The starting design is an antibody Fv modelled against the bacterial sulfur carrier protein ThiS.

Target sequence: MNIVVNGCERDVPEDVTVADLIKLVGHAPDGRGIAAARNGEVVNRHRWGATAVEEGDRVEILGAVQGG

Starting design: VH: EVKLQESGGGLVQPGGSLKLSCATSGFTFSSSRMYWVRQTPEKRLEWVAYITAFEGATYYPDTVKGRFTISRDNAKNTLYLQMSRLKSEDTAMYYCARLNSSNAADYWGQGTTVTVSS VL: DIVLTQSPSSLSASLGDTITITCHASQNSEKERSWYQQKPGNIPKLLIYKLSNLYTGVPSRFSGSGSGTGFTLTISSLQPEDIATYYCQQTYALPFTFGGGTKLEIK

Here is the predicted structure of the unmutated complex.
């Protein structure tokens, strides 16, 4: 499916979650200092793994980036 | 046909370790989100581990965090649960389950029993 | 954590009755609410997902509804095969949580 992550189009597998996108962007494994929003709505940390993205979603992920 | 089969349960002393396996077939395992859920002797259901698709993010409730580790081997279509520092309250039937796109567990294994007793 | 308080804990009813099982969430969990059936000696089975959607093969006498923090499972025209324990679940936020179960008996 096609989505927008931090303003850039990406083609990602079906059933991907916000947690998967945070991992893909290379942020800290424990998620400290990370904020996420889906279609303009904040996705709290407790919902990252529970929030599947859908075709055409806009996801913003902000925070410190871990190397690797 | 979707199939899930747990194994690796048994009797263990407090402080011991076990590794559970869940062999899967009949669906694309690598793209599936997976759970471990346990059922206590009192018949309460408790989620104990969750892994997202592919190389997956992992999540645990506080009751098992730091003691249990969920993992997946996508080449072998197998889900694992490494359990360490086991306590009597970990005694339960352990199920693996597949989540559908709506976060519901639509397929469950038959379960494997873990008994933690001195 | 979203705590699910399921009531009643047990229920005895007659064949053909309509019964309702209630689940109260400590926080709004939107539509990420499901119901499972576990018949004696069997594994849990999905009945209802996303608040009100019947899972494949579930009879239409089962229905789910709710709003805000409350949601319900309704079983109409109660049948002998409905003897089971029923569990609610939320999957809106981690940790995912289950209700305590409702044991249904037919008298």
């Amino acid at each position: 499916m096609n989505i927008v992550v931090n303003g850039c189009e990406r083609d990602v597998p079906e059933d991907v979650t916000v947690a998967d996108l945070i991992k893909l962007v290379g942020h800290a494994p424990d998620g400290r200092g990370i904020a996420a929003a889906r279609n303009g709505e904040v996705v709290n940390r407790h919902r990252w793994g529970a929030t599947a993205v859908e075709e055409g979603d806009r996801v913003e992920i902000l925070g410190a980036v871990q190397g690797g | 046909e979707v199939k899930l089969q747990e194994s690796g349960g048994g009797l263990v002393q407090p402080g011991g370790s076990l590794k559970l396996s869940c062999a899967t077939s009949g669906f694309t395992f690598s793209s599936s989100r997976m759970y471990w859920v346990r059922q206590t002797p009192e018949k309460r259901l408790e989620w104990v581990a969750y892994i997202t698709a592919f190389e997956g993010a992992t999540y645990y409730p506080d009751t098992v965090k730091g003691r249990f580790t969920i993992s997946r081997d996508n080449a072998k279509n197998t889900l694992y649960l490494q359990m360490s520092r086991l306590k009597s309250e970990d005694t339960a039937m352990y199920y693996c389950a597949r989540l559908n796109s709506s976060n519901a567990a639509d397929y469950w294994g038959q379960g494997t029993t873990v008994t933690v007793s001195s | 954590d979203i705590v699910l308080t399921q009531s009643p804990s047990s229920l005895s009813a007659s064949l053909g009755d309509t019964i309702t099982i209630t689940c109260h969430a400590s926080q709004n969990s939107e539509k990420e609410r499901s119901w499972y059936q576990q018949k004696p000696g069997n594994i849990p089975k999905l009945l209802i997902y996303k608040l009100s959607n019947l899972y494949t093969g579930v009879p239409s006498r089962f229905s789910g509804s709710g709003s805000g923090t409350g949601f319900t499972l309704t079983i109409s025209s109660l049948q002998p095969e409905d003897i089971a324990t029923y569990y609610c679940q939320q999957t809106y936020a981690l940790p995912f949580t289950f209700g305590g179960g409702t044991k249904l008996e037919i008298k």

The prefixes H: and L: mark the antibody's heavy and light chains, each numbered sequentially, and unprefixed residues belong to the target. In CDR-H1, H:Arg33 forms a salt bridge with Asp15. In CDR-H2, H:Phe54 rests on Pro13, H:Thr52 hydrogen-bonds to Asp20, and H:Tyr50 and H:Tyr59 lie against Gly49. CDR-L3 covers the helical stretch from His46 to Ala50, and H:Asn103 of CDR-H3 hydrogen-bonds to the Ala50 backbone.

All structures and outcomes here come from computer prediction, with nothing measured in a laboratory. Each step edits the parent, meaning the best design so far.

## Step 1: H:Glu55

What does methionine in place of H:Glu55 do? The design ranks far better and becomes the parent. Glutamate only grazes Lys23, whereas methionine packs against Asp20, Lys23 and Leu24, with hydrogen bonds involving backbone to Asp20 and Lys23. H:Thr52 and H:Phe54 also settle against Asp20. A flexible nonpolar chain probably suits this helix face better than an acid near Asp20.

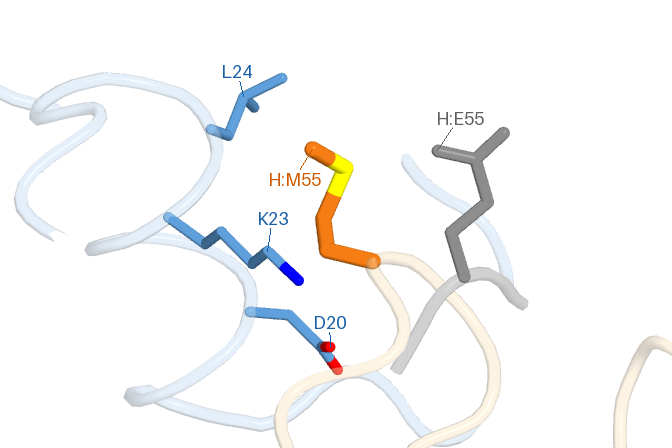
Methionine (orange) in place of H:Glu55 (gray), with the target's Asp20, Lys23 and Leu24 (blue). The close-ups each come from a single predicted structure, whose polar contacts are dashed; the discussion ignores those that don't recur across predictions.

## Step 2: L:Tyr92

How does arginine fare in place of L:Tyr92, in CDR-L3? Predicted binding is unchanged, and tyrosine stays. Both pack against Arg47, but arginine loses a backbone hydrogen bond and brings like charges together. Water may screen the repulsion.

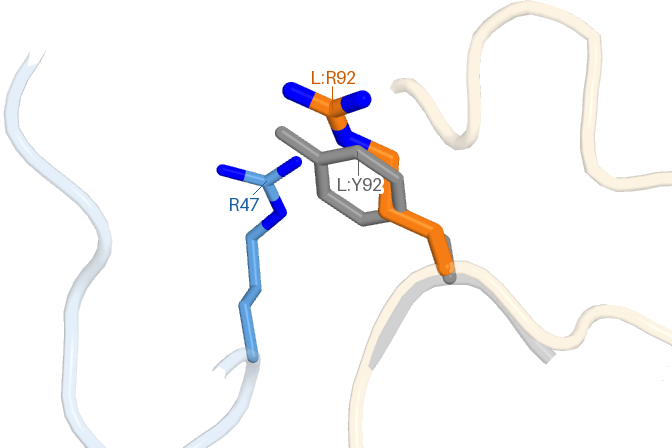
Arginine in place of L:Tyr92, beside Arg47.

## Step 3: L:Leu94

What follows from isoleucine in place of L:Leu94? It is predicted to be tolerated, without displacing the parent. These similarly sized residues both touch Gly49 and form a backbone-to-backbone hydrogen bond with His46. Isoleucine adds further hydrogen bonding to His46, while L:Ala93 loses its packing there.

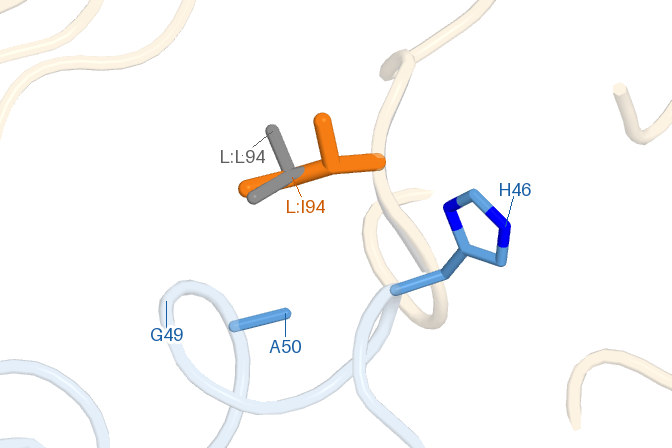
Isoleucine in place of L:Leu94, with His46, Gly49 and Ala50.

## Step 4: L:Glu30

What about aspartate in place of L:Glu30, in CDR-L1? The ranking holds level, so glutamate remains. Neither acid makes lasting contact with the target, which likely explains why shortening the side chain matters so little.

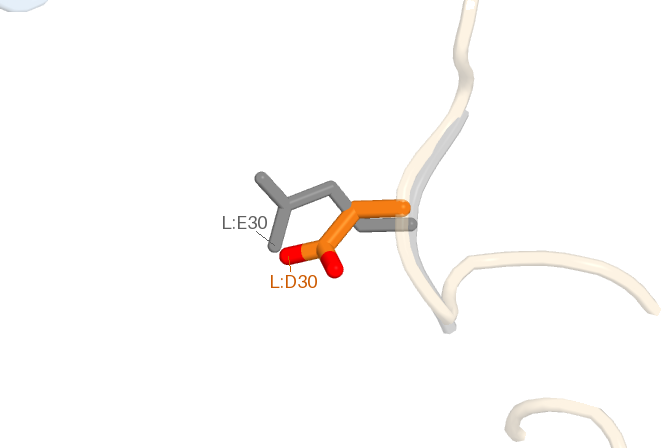
Aspartate in place of L:Glu30, with no target residue near enough to draw.

## Step 5: H:Phe54

How does tyrosine compare in place of H:Phe54? Predicted binding is essentially unchanged, and phenylalanine is kept. The parent's ring lies against Pro13, Val16, Asp20 and Leu24. Tyrosine trades Leu24 for Val12 and keeps the rest, suggesting that either aromatic ring can cover this largely nonpolar patch.

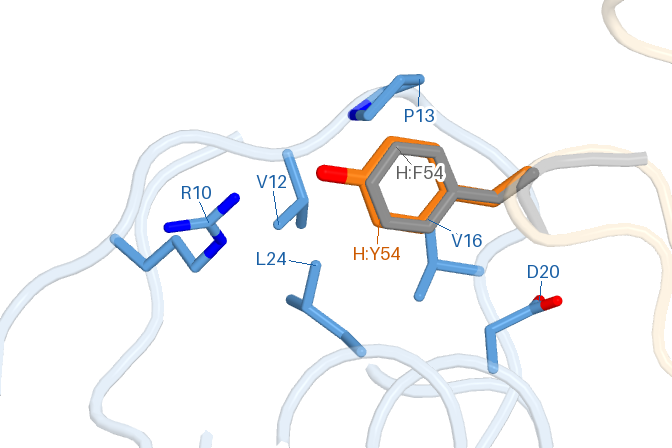
Tyrosine in place of H:Phe54, among Val12, Pro13, Val16, Asp20 and Leu24.

## Step 6: L:Ala93

What happens with leucine in place of L:Ala93? It ranks about the same and is not adopted. Alanine touches His46, and leucine reaches Arg47 as well. There seems to be room for the larger group, but little reward.

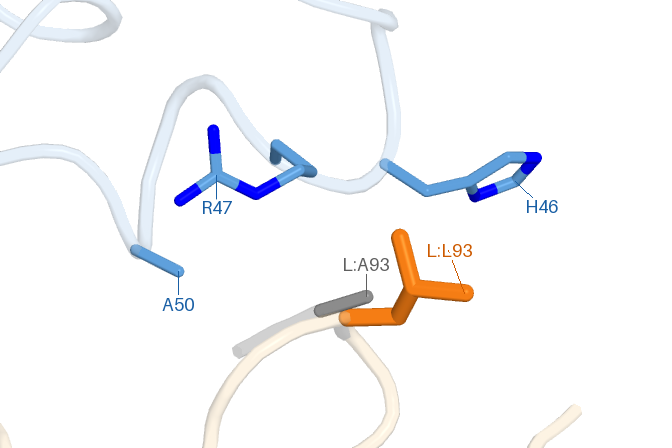
Leucine in place of L:Ala93, near His46, Arg47 and Ala50.

## Step 7: H:Arg33

What is the effect of glutamate in place of H:Arg33? The predicted effect is strongly negative, and arginine stays. Arginine packs against Asp15 and Thr17 and pairs its charge with Asp15. The variant cannot be placed reliably, so its contacts are unknown, but turning a salt bridge into repulsion is a plausible cause.

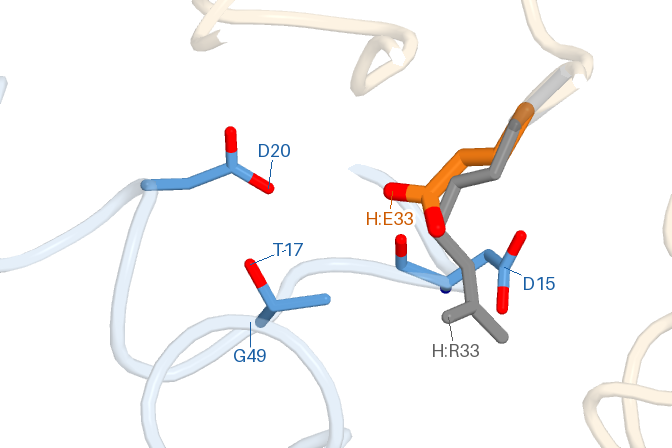
Glutamate in place of H:Arg33, laid onto the parent's pose, with Asp15, Thr17, Asp20 and Gly49.

## Step 8: H:Phe54

How does valine do in place of H:Phe54? It ranks far worse and is discarded. Valine still touches Pro13, Val16 and Asp20, but not Leu24. Nearby, H:Thr52 loses its packing on Asp20, H:Met55 its hydrogen bond to Lys23, and H:Tyr59 its contact with Ala19. Tyrosine also gives up Leu24 without penalty, so the likelier problem is losing a broad ring that helps seat the loop.

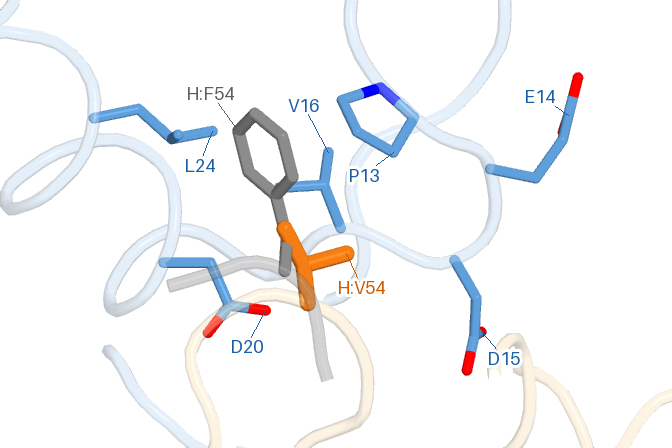
Valine in place of H:Phe54, with Pro13, Val16, Asp20 and Leu24.

## Step 9: H:Ala57

What does proline in place of H:Ala57 bring to CDR-H2? The edit is predicted to be tolerated, and the parent stands. Alanine only brushes Ala19, Asp20 and Lys23, while proline packs against them. Its constraint on the backbone may offset the closer fit.

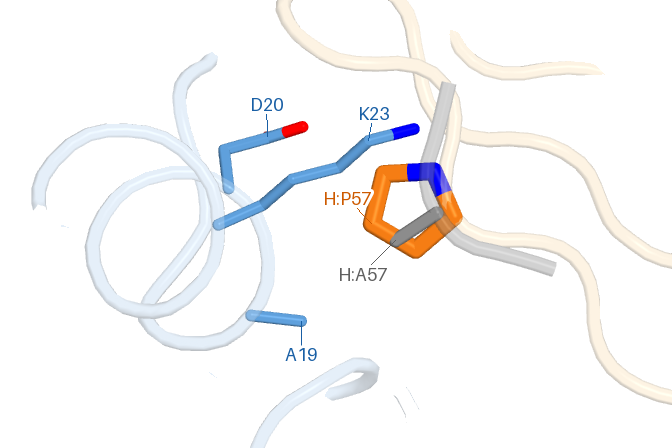
Proline in place of H:Ala57, facing Ala19, Asp20 and Lys23.

## Step 10: L:Thr91

What comes of aspartate in place of L:Thr91? Predicted binding is unchanged, leaving threonine in place. Both residues hardly reach Ala50, so the new charge probably has little to act on.

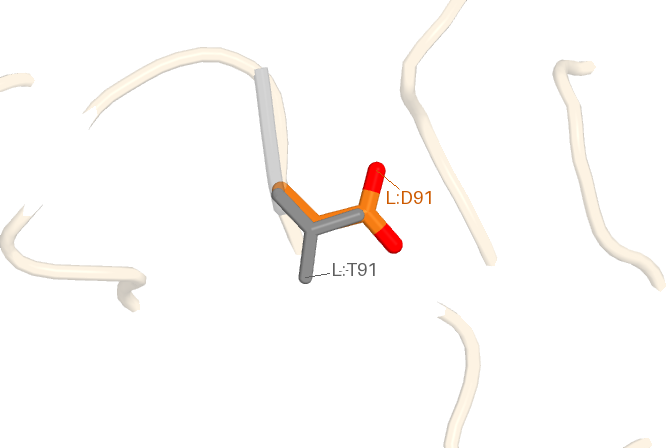
Aspartate in place of L:Thr91, with no target residue close enough to show.

## Step 11: L:Leu94

How does tryptophan fare in place of L:Leu94? It is predicted to be severely damaging, and leucine is retained. The His46 backbone hydrogen bond and the Gly49 contact both survive, and the ring adds packing against His46. These contacts do not explain the drop, though isoleucine's neutrality suggests that bulk is the trouble.

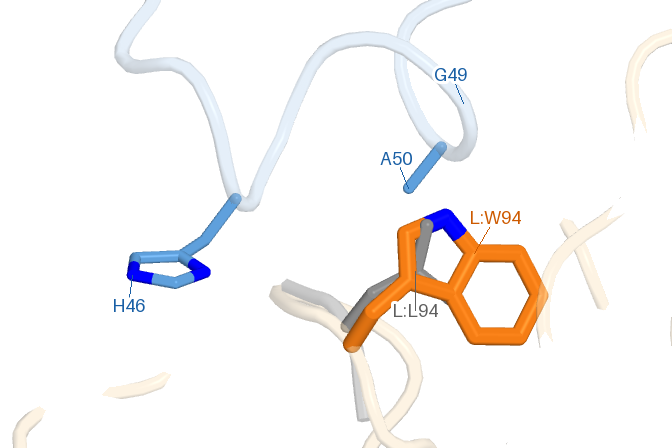
Tryptophan in place of L:Leu94, with His46, Gly49 and Ala50.

## Step 12: H:Met55

What changes with tyrosine in place of H:Met55? Predicted binding is reduced, so methionine stays. Tyrosine still covers Asp20, Lys23 and Leu24, but lacks the hydrogen bond to Lys23. The packing of H:Thr52 on Asp20 and H:Tyr59 on Ala19 also disappears. A rigid ring may fit the helix less readily than a pliable chain.

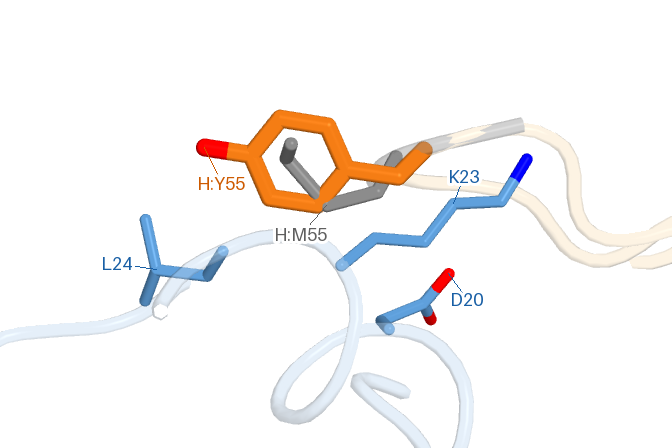
Tyrosine in place of H:Met55, against Asp20, Lys23 and Leu24.

## Step 13: H:Phe54

What does aspartate in place of H:Phe54 do? The design ranks far worse and is dropped. Unlike the ring, aspartate keeps no stable hold on the target. H:Arg33 also loses its packing on Asp15, H:Thr52 its packing on Asp20, and H:Met55 its hydrogen bond to Asp20. A small acid presumably suits neither the nonpolar patch nor the charge of Asp20.

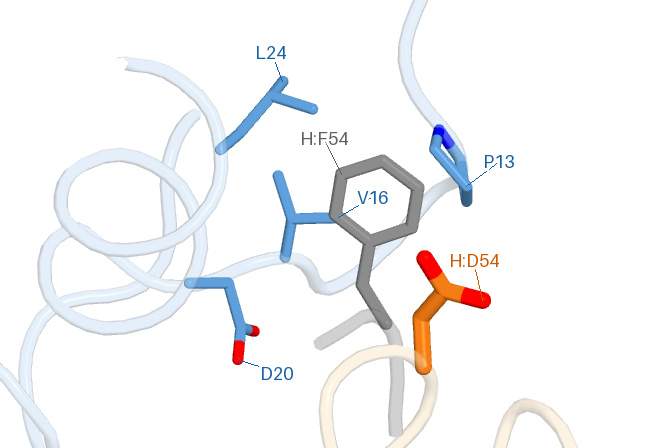
Aspartate in place of H:Phe54, with Pro13, Val16, Asp20 and Leu24.

## Step 14: H:Tyr59

How does histidine compare in place of H:Tyr59? The ranking hardly moves, and tyrosine is kept. Tyrosine packs against Ala19 and Gly49, which the smaller ring merely skims, and H:Asn103 loses its hydrogen bond to Ala50. These contacts appear to be secondary.

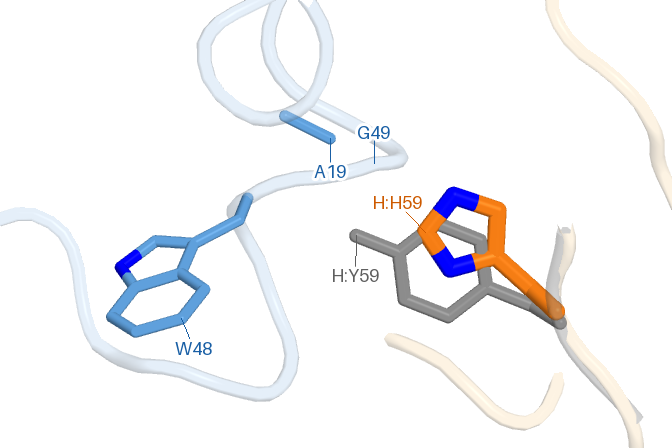
Histidine in place of H:Tyr59, near Ala19, Trp48 and Gly49.

## Step 15: H:Ala57

What results from lysine in place of H:Ala57? The predicted effect is negative, and the parent is unchanged. Lysine presses on Ala19 and Lys23 more than alanine does, but H:Met55 loses contact with Leu24, H:Tyr59 with Ala19, and L:Ala93 with His46. A long positive chain beside Lys23 may push the interface out of position.

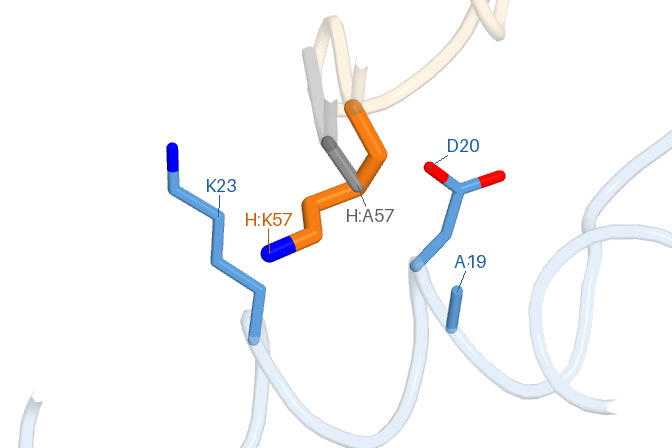
Lysine in place of H:Ala57, with Ala19, Asp20 and Lys23.

## Step 16: H:Ala57

What about valine in place of H:Ala57? Predicted binding is improved, and this design becomes the parent. Valine turns alanine's light touch into packing against Ala19 and Lys23, and H:Tyr59 gains a hydrogen bond to the Gly49 backbone. Proline and lysine reach the same residues, so valine's advantage probably lies in filling the space without a backbone ring or a charge.

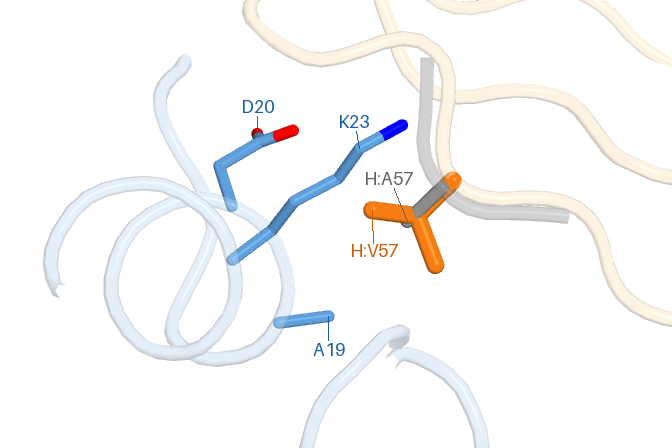
Valine in place of H:Ala57, with Ala19, Asp20 and Lys23.

## Step 17: L:Leu94

How does isoleucine in place of L:Leu94 fare in the new parent? It ranks about the same, and leucine stays. The His46 backbone hydrogen bond and Gly49 packing persist. H:Tyr59 loses its hydrogen bond to Gly49, which suggests that this bond contributes little by itself.

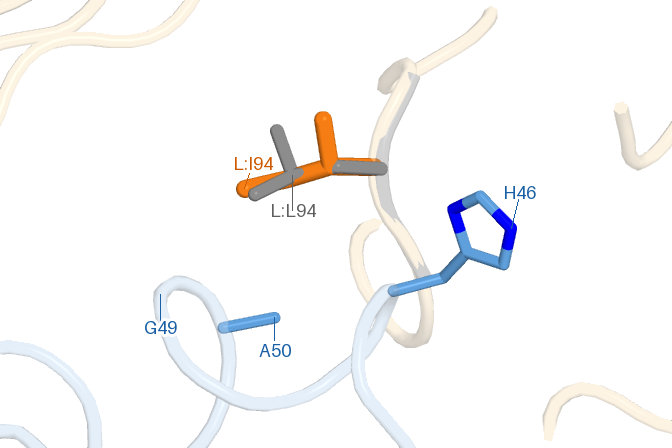
Isoleucine in place of L:Leu94, beside His46, Gly49 and Ala50.

## What the target wants

The best design carries methionine in place of H:Glu55 and valine in place of H:Ala57. It ranks far better than the start, and its interface is predicted with confidence.

Final design: VH: EVKLQESGGGLVQPGGSLKLSCATSGFTFSSSRMYWVRQTPEKRLEWVAYITAFMGVTYYPDTVKGRFTISRDNAKNTLYLQMSRLKSEDTAMYYCARLNSSNAADYWGQGTTVTVSS VL: DIVLTQSPSSLSASLGDTITITCHASQNSEKERSWYQQKPGNIPKLLIYKLSNLYTGVPSRFSGSGSGTGFTLTISSLQPEDIATYYCQQTYALPFTFGGGTKLEIK

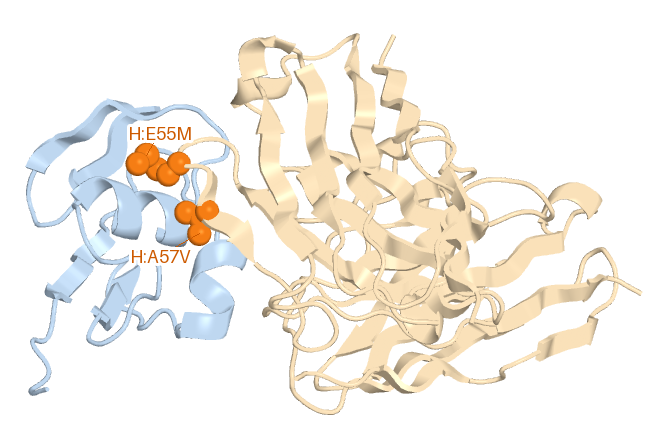
The final complex, with the target pale blue, the binder pale orange and the changed side chains as orange spheres.

The predictions favor a CDR-H2 that fits closely against the helix bearing Ala19, Asp20, Lys23 and Leu24. That means an aromatic ring at H:54, reaching Pro13 and Val16, a flexible nonpolar methionine at H:55, and a compact valine at H:57. They also favor keeping H:Arg33 opposite Asp15, and leucine or isoleucine at L:94 beside His46 and Gly49. Positions L:30, L:91, L:92, L:93 and H:59 each tolerate the substitution tried.

The predictions disfavor acids at H:33, H:54 and H:55, a small side chain at H:54, tyrosine in place of H:Met55, lysine at H:57 and tryptophan at L:94. Added contact alone does not raise the ranking, and the side chain's size, shape and charge all appear to matter.